# Refining a Minibinder Against the Phosphocarrier Protein HPr

The target is the bacterial phosphocarrier protein HPr, and the binder is a 66-residue minibinder.

Target sequence: MRCVDLRIVNKLGLHARASSKFIQVARQFRCNIEIGVRDGELVDAKGILNLLTLAAGKGTVLTLRVNGEDEEDALEALKSIIADRFGEAE

Starting binder sequence: SKQEEEEEEEESSVEKLKRLIKKLEKALEELSDDDDDLDPEFKEEQKREIEEKIRQYKKMLEELEN

Computed backbone of the complex, before any changes:
Amino acid sequence: MRCVDLRIVNKLGLHARASSKFIQVARQFRCNIEIGVRDGELVDAKGILNLLTLAAGKGTVLTLRVNGEDEEDALEALKSIIADRFGEAE
Amino acid sequence: SKQEEEEEEEESSVEKLKRLIKKLEKALEELSDDDDDLDPEFKEEQKREIEEKIRQYKKMLEELEN
Repeated sequence: MRCVDLRIVNKLGLHARASSKFIQVARQFRCNIEIGVRDGELVDAKGILNLLTLAAGKGTVLTLRVNGEDEEDALEALKSIIADRFGEAE
Repeated sequence: SKQEEEEEEEESSVEKLKRLIKKLEKALEELSDDDDDLDPEFKEEQKREIEEKIRQYKKMLEELEN
């Protein structure tokens, strides 16, 4: 199990398109993937309604928890798409 | 006068549902744009989930207003 804190860096944050891109990546992995605002409740990161409810904007620190055989690959992929601003120019 | 308390403004259950519906409708509009690299079948699945929740919230709203 790995648990890390990650900062949202894209201008629009976890809006619908960014949330969908996150889930598309997360669903490639078999491990359990949970996400939440730091110090908040963790929810299943593979569900669009859960991510939209977070309403995480730029600068928000999220906790990402991954648990399973492919957890290290999942963590690397999810960290990468967040750092890449979900492919957004800003 | 200073006797007017700062009243706590509470969002009613009706107003919360309306705000949630509006938020989800905006998300649905955003995902209707084809100018992204999301898989079309996956995108339609996400949109269906949002549409279903909107229907549930609209039903709940109707029951509270009647």

No laboratory binding data support the outcomes below; structures and outcomes alike are computed predictions.

## Helix 3 and the acidic loop

**Trial 1** tested F42E. This replacement was predicted to make the binder bind HPr worse, so the starting design stayed the current lead. F42, on the binder's helix 3, had rested against the target's S20, I23, Q24 and R27; E42 kept only Q24. Nearby, the binder's Q46 gained a hydrogen bond to S20 and E49 gained a salt bridge with R27, yet these did not rescue the prediction. A likely reason is that a charged side chain is a poor substitute for a nonpolar one beside I23.

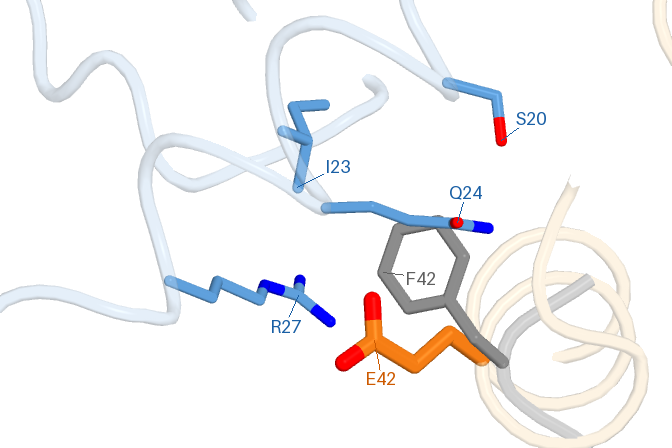
Close-up of F42E, with the old side chain in gray, the new one in orange and the target's S20, I23, Q24 and R27 in blue. Each close-up shows one of several predicted models, with close polar atoms joined by dashes; some don't hold up in repeat predictions, and the text doesn't count them.

**Trial 2** tested D37E. Here the replacement was predicted to hold binding steady, and the lead did not change. D37 sits in the loop between helices 2 and 3, where it formed a salt bridge with the target's K21. E37 still lay against K21, but the modelled salt bridge was gone. Both residues carry a negative charge, which suits a lysine neighbor and may explain the small effect.

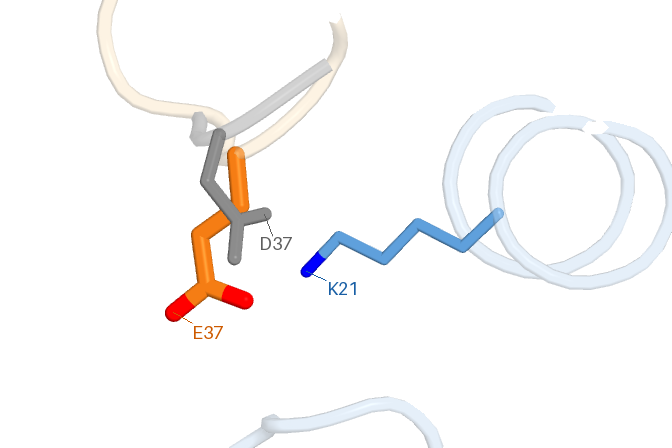
Close-up of D37E beside the target's K21.

**Trial 3** tested I50A. The replacement was predicted to leave the binder far less potent than the current lead, which therefore stayed in place. I50, on helix 3, had covered the target's I48 and L52; A50 made no steady contact with the target. The binder's E49 also lost its contact with I48, while L24 gained one with L49. Alanine is probably too small to fill the nonpolar space that isoleucine had occupied.

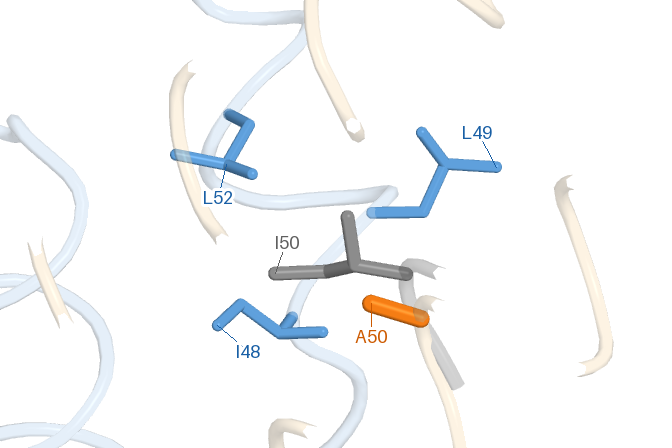
Close-up of I50A near the target's I48, L49 and L52.

## Helix 2 and the polar stretch of helix 3

**Trial 4** tested E30Q. The predicted binding outlook was neutral, and the lead was kept. On helix 2, E30's side chain had hydrogen-bonded to the target's H15 and to the backbone of R17, while also touching H15 and A16. Q30 kept the touching contacts, and its side chain bonded to the backbone of A16 instead; its own backbone bonded to R17. The binder's D33 also gained a salt bridge with R17. Glutamine is close to glutamate in size and still polar, which may be why the exchange cost so little.

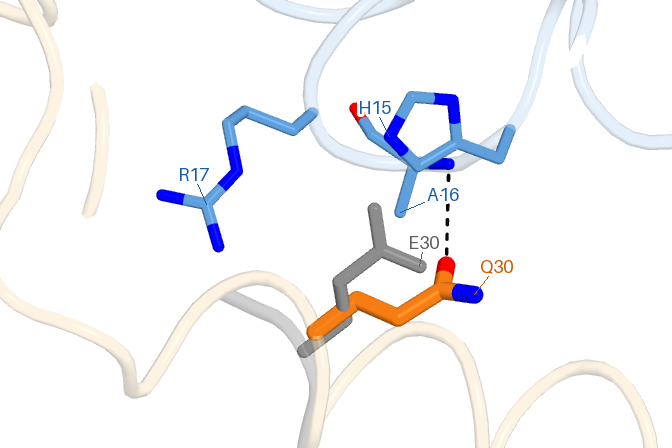
Close-up of E30Q with the target's H15, A16 and R17.

**Trial 5** tested E49Y. The binder was predicted to bind HPr no differently, so the lead remained. E49, on helix 3, had lain against the target's I48, and Y49 did the same. Around it, the binder's K23 gained contact with L52 and Y57 with L49, while I50 lost L52. These gains and losses may have roughly cancelled.

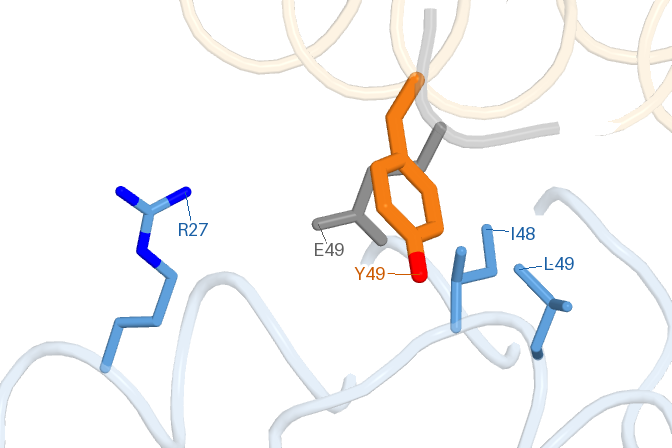
Close-up of E49Y with the target's R27, I48 and L49.

**Trial 6** tested D39Y/Q46V. Together the replacements were predicted to lower binding, and the lead was not replaced. In the loop, residue 39 kept its backbone hydrogen bond to the target's Q24, and Y39 added side-chain contact there. On helix 3, V46 still met I48, as Q46 had. The binder also gained contact between L24 and L49, and a salt bridge between E49 and R27. Nothing in these contacts explains the decline, and the pair cannot show which replacement was responsible.

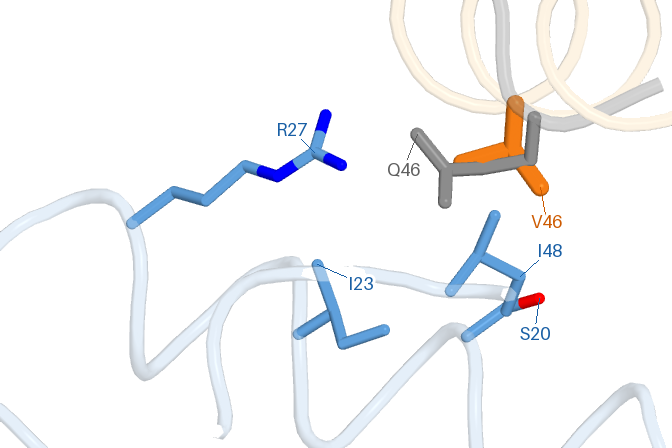
Close-up of Q46V with the target's S20, I23, R27 and I48.

**Trial 7** tested K23A. The binder was predicted to be as potent as the current lead, which stayed unchanged. K23, on helix 2, had made only light contact with the target's L52 and A55, and A23 made no steady contact at all. With so little to lose, a small effect is unsurprising.

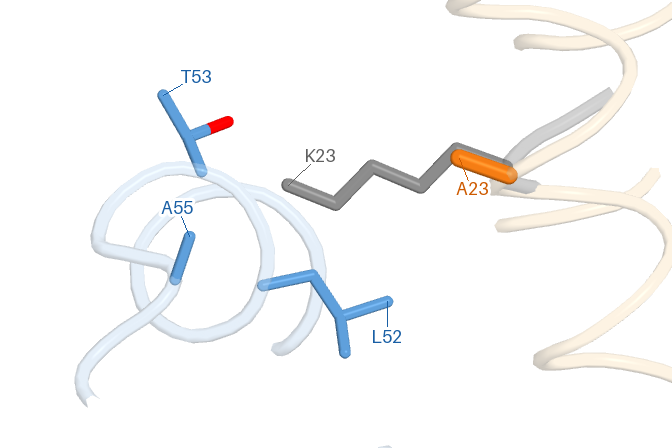
Close-up of K23A with the target's L52, T53 and A55.

**Trial 8** tested E49D. The predicted binding outlook was neutral, leaving the lead as it was. E49's contact with the target's I48 thinned to slight touches on I48 and L49. Aspartate keeps the charge but is shorter, which fits the weaker contact; the steady prediction suggests that this contact carries little weight.

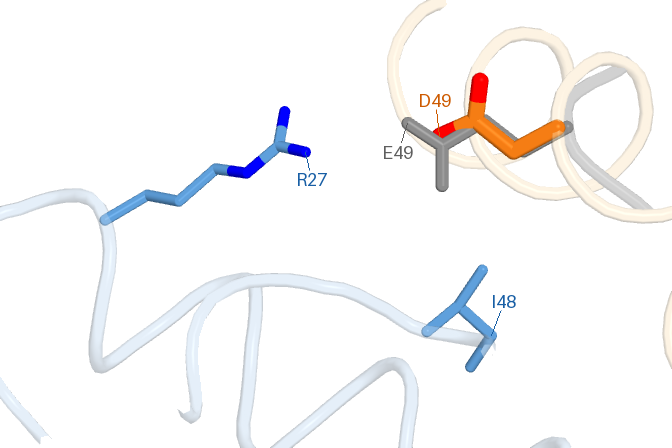
Close-up of E49D with the target's R27 and I48.

**Trial 9** tested E45D/Q46D. The pair was predicted to make the design bind HPr worse, and the lead held. On helix 3, E45 had formed a salt bridge with the target's R27, whereas D45 made no steady contact. D46 took over the salt bridge with R27, added a hydrogen bond to S20 and stayed against I48. The binder's F42, however, lost contact with S20 and I23. That loss of nonpolar contact may have mattered, but the two replacements cannot be judged separately.

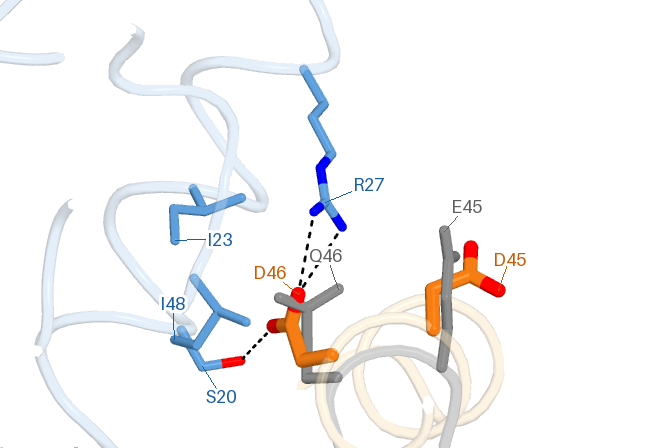
Close-up of Q46D and E45D with the target's S20, I23, R27 and I48.

## The nonpolar faces of helices 2 and 3

**Trial 10** tested L24A. This replacement was predicted to lower binding greatly, so the lead stayed. L24, on helix 2, had lightly touched the target's L49 and L52; A24 rested against L49, and the binder's Y57 also gained L49. Farther along helix 2, E30 lost its contact with H15 and its side-chain hydrogen bonds to H15 and the backbone of R17. The smaller nonpolar side chain may support this part of the interface less well.

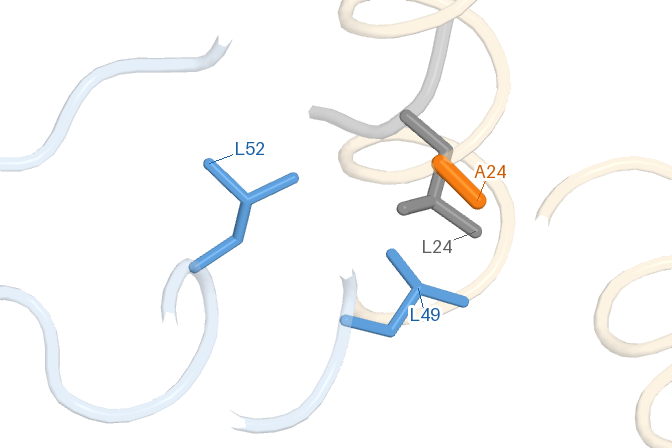
Close-up of L24A with the target's L49 and L52.

**Trial 11** tested E5L/L24F. Together they were predicted to make the binder more potent than the current lead, so the design carrying both became the new lead. Residue 5, on helix 1, made no steady contact with the target before or after. On helix 2, L24's light touches became firmer contact between F24 and the target's L49 and L52. A larger, aromatic side chain plausibly suits this nonpolar patch, though a contribution from E5L cannot be excluded.

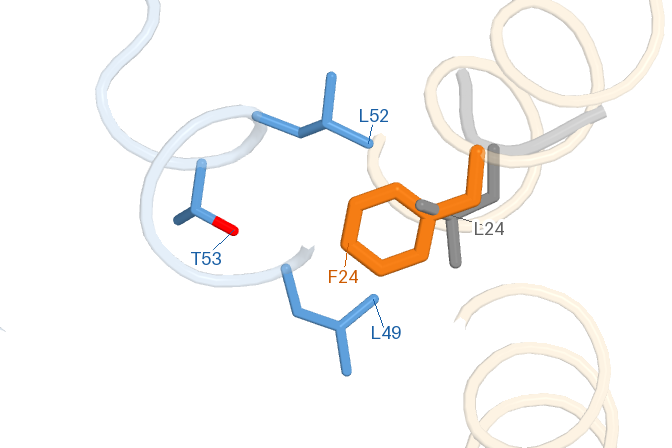
Close-up of L24F with the target's L49, L52 and T53.

**Trial 12** tested E30T/L38Y on that new lead. The predicted binding outlook was negative, and neither replacement was carried forward. E30's side-chain hydrogen bonds to the target's H15 and to the backbones of A16 and R17 disappeared; T30 touched only A16. In the loop, L38 had met S20 and K21, while Y38 met Q24. The binder also lost D37's salt bridge with K21, D39's backbone bond to Q24 and F42's contact with S20, though Q46 gained a hydrogen bond to S20. Threonine's shorter side chain may explain the losses at position 30, but not how the blame divides between the replacements.

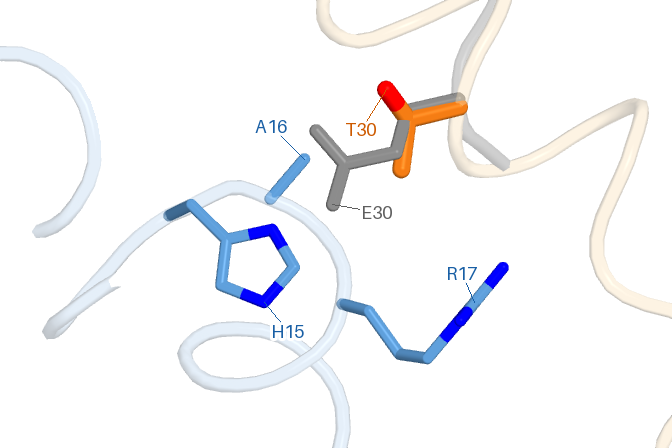
Close-up of E30T with the target's H15, A16 and R17.

**Trial 13** tested F42L. It was predicted to make the binder bind HPr better, so F42L joined E5L/L24F in the new lead. On helix 3, L42 kept the target's I23, Q24 and R27 but gave up S20. The binder's Q46 gained a hydrogen bond to S20, and L38 gained contact with R17. Leucine is smaller than phenylalanine but still nonpolar, which may let it keep the useful contact while neighboring side chains engage.

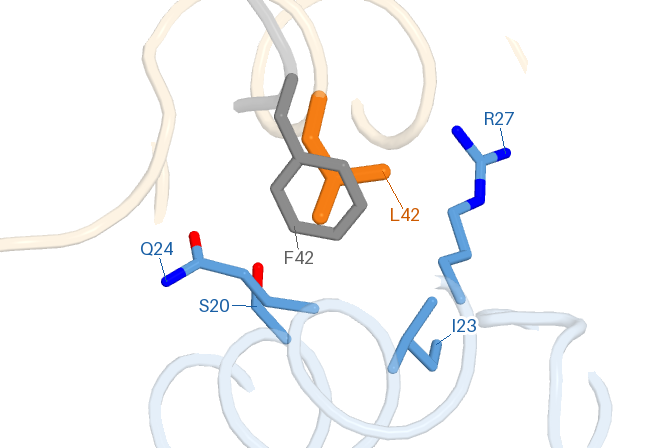
Close-up of F42L with the target's S20, I23, Q24 and R27.

## The loop and both helices revisited

**Trial 14** tested D33Q. The replacement was predicted to keep binding steady, and the lead did not change. D33, in the loop, made no steady contact with the target, and neither did Q33. Nearby, D35 gained a salt bridge with R17, while D37 lost its salt bridge with K21 and L38 lost R17. These shifts may have balanced out.

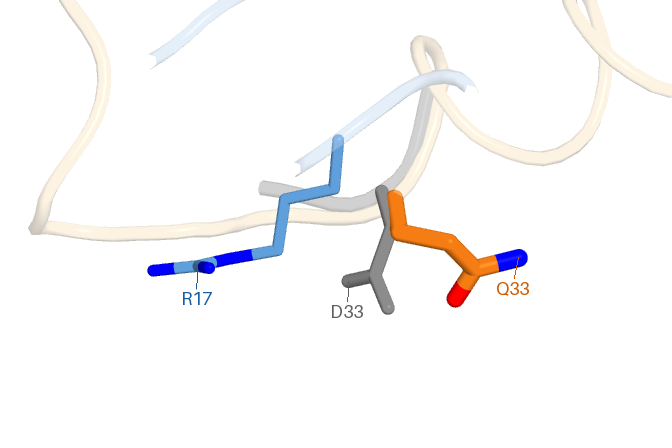
Close-up of D33Q with the target's R17.

**Trial 15** tested E30I/Q46V. The pair was predicted to leave the binder far less potent than the current lead, which was retained. I30 made only faint contact with the target's H15 and R17, without E30's hydrogen bonds. V46 kept I48 but lost Q46's hydrogen bond to S20. Elsewhere, the binder's A27 lost L52, L42 lost R27 and I50 lost I48. Both replacements removed polar side chains that had made hydrogen bonds, a plausible cause of harm, but their effects cannot be separated.

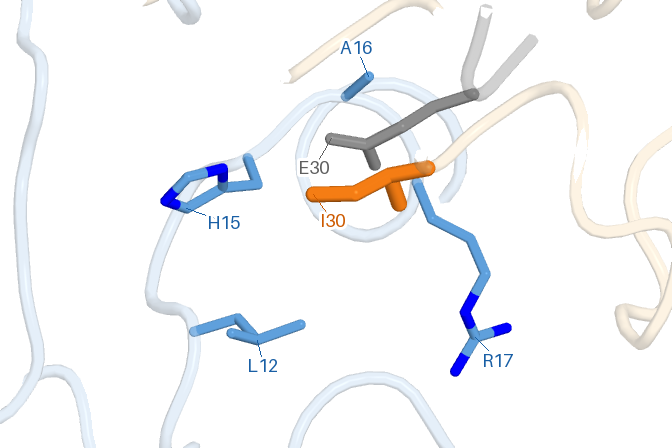
Close-up of E30I with the target's L12, H15, A16 and R17.

**Trial 16** tested Q46H. The predicted binding outlook was neutral, and the lead stood. H46 preserved the hydrogen bond to the target's S20 and the contacts with S20 and I48, adding I23. Histidine can also form hydrogen bonds, which fits the preserved interaction.

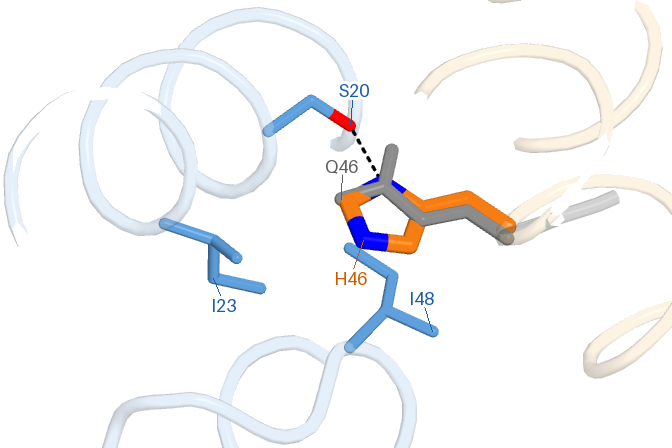
Close-up of Q46H with the target's S20, I23 and I48.

**Trial 17** tested E49I. The binder was predicted to bind HPr no differently, so the lead was kept. I49 stayed against the target's I48 and added L49, while the neighboring I50 lost L49. The new nonpolar contact may simply have replaced an existing one.

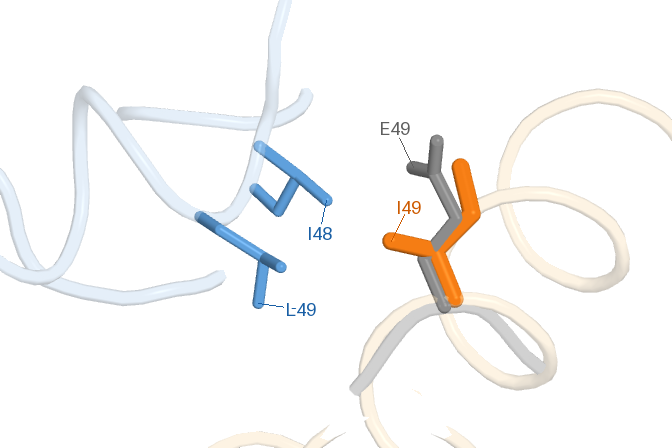
Close-up of E49I with the target's I48 and L49.

**Trial 18** tested A27L. The replacement was predicted to lower binding greatly, and the lead was unchanged. A27, on helix 2, had rested against the target's L52; L27 kept that contact and added A16. Yet the binder's F24 lost L52, and E30 lost its contact with H15 and its hydrogen bond to the backbone of R17. The bulkier side chain probably disturbed its neighbors.

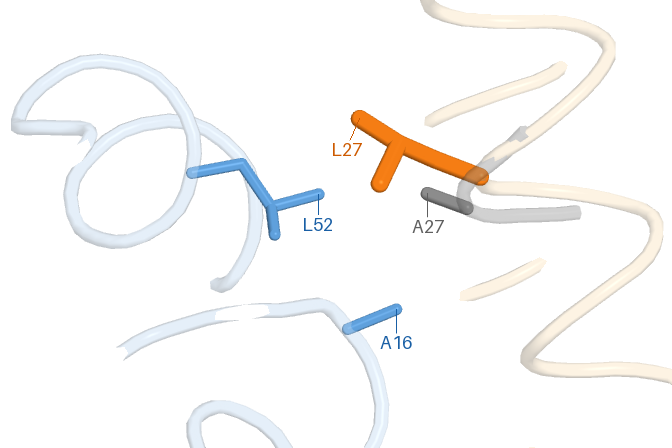
Close-up of A27L with the target's A16 and L52.

**Trial 19** tested K23W/D36W. Together they were predicted to make the binder less potent than the current lead, so neither was kept. On helix 2, W23's side chain hydrogen-bonded to the backbone of the target's L52 and lay against A55. In the loop, W36 remained against R17, as D36 had been. The binder's L38 lost R17 and I50 lost L49. Those losses may have outweighed the gains, but the pair does not reveal which tryptophan did more harm.

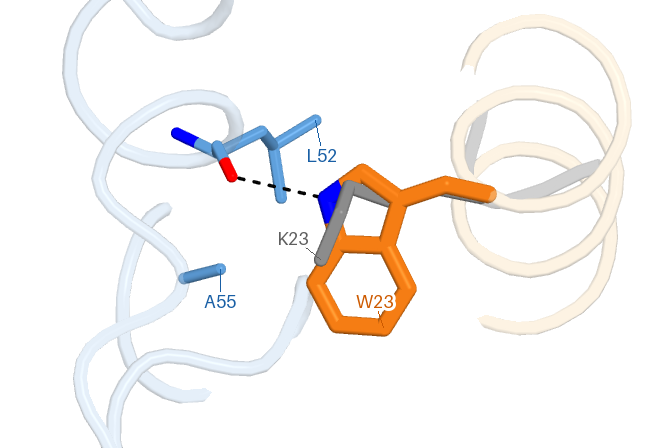
Close-up of K23W with the target's L52 and A55.

## The final design

The last lead carried E5L, L24F and F42L, and was predicted to bind better than the starting design.

Final binder sequence: SKQELEEEEEESSVEKLKRLIKKFEKALEELSDDDDDLDPELKEEQKREIEEKIRQYKKMLEELEN

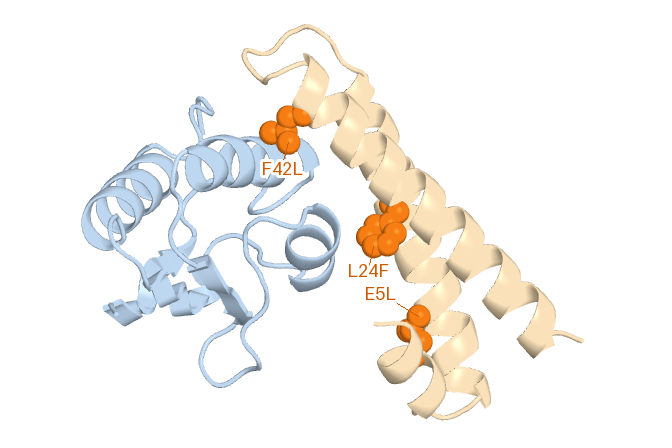
The whole final complex, with the target in pale blue, the binder in pale orange and the side chains that differ from the start shown as orange spheres.

## What this target wants from a binder

The predictions favor nonpolar side chains from the binder against the target's I23, I48, L49 and L52. Position 50 needs bulk: isoleucine served, and alanine did not. Position 24 also favored size, with alanine doing badly and phenylalanine appearing in an improved design, although E5L came with it. Position 42 favored leucine over phenylalanine, and phenylalanine over glutamate. Position 27 is different: alanine fit, while leucine was strongly disfavored.

Around H15, A16 and R17, a long polar side chain at position 30 looks safest. Glutamate and glutamine ranked alike, while threonine and isoleucine appeared only in losing pairs. Near S20, glutamine or histidine worked at position 46; valine and aspartate also lost only in company, so the case against them is less certain. The same doubt applies to shortening E45, which faces R27. An acidic residue at position 37 suits K21, though losing its salt bridge did not always lower the prediction.

Positions 49 and 23 offer more freedom. Glutamate, aspartate, tyrosine and isoleucine ranked alike at 49, and alanine was tolerated at 23. The predictions advise against trimming the nonpolar contacts at 24 and 50, placing charge at 42 or adding bulk at 27. They also show that an added contact is no guarantee of a better design when neighboring contacts are lost.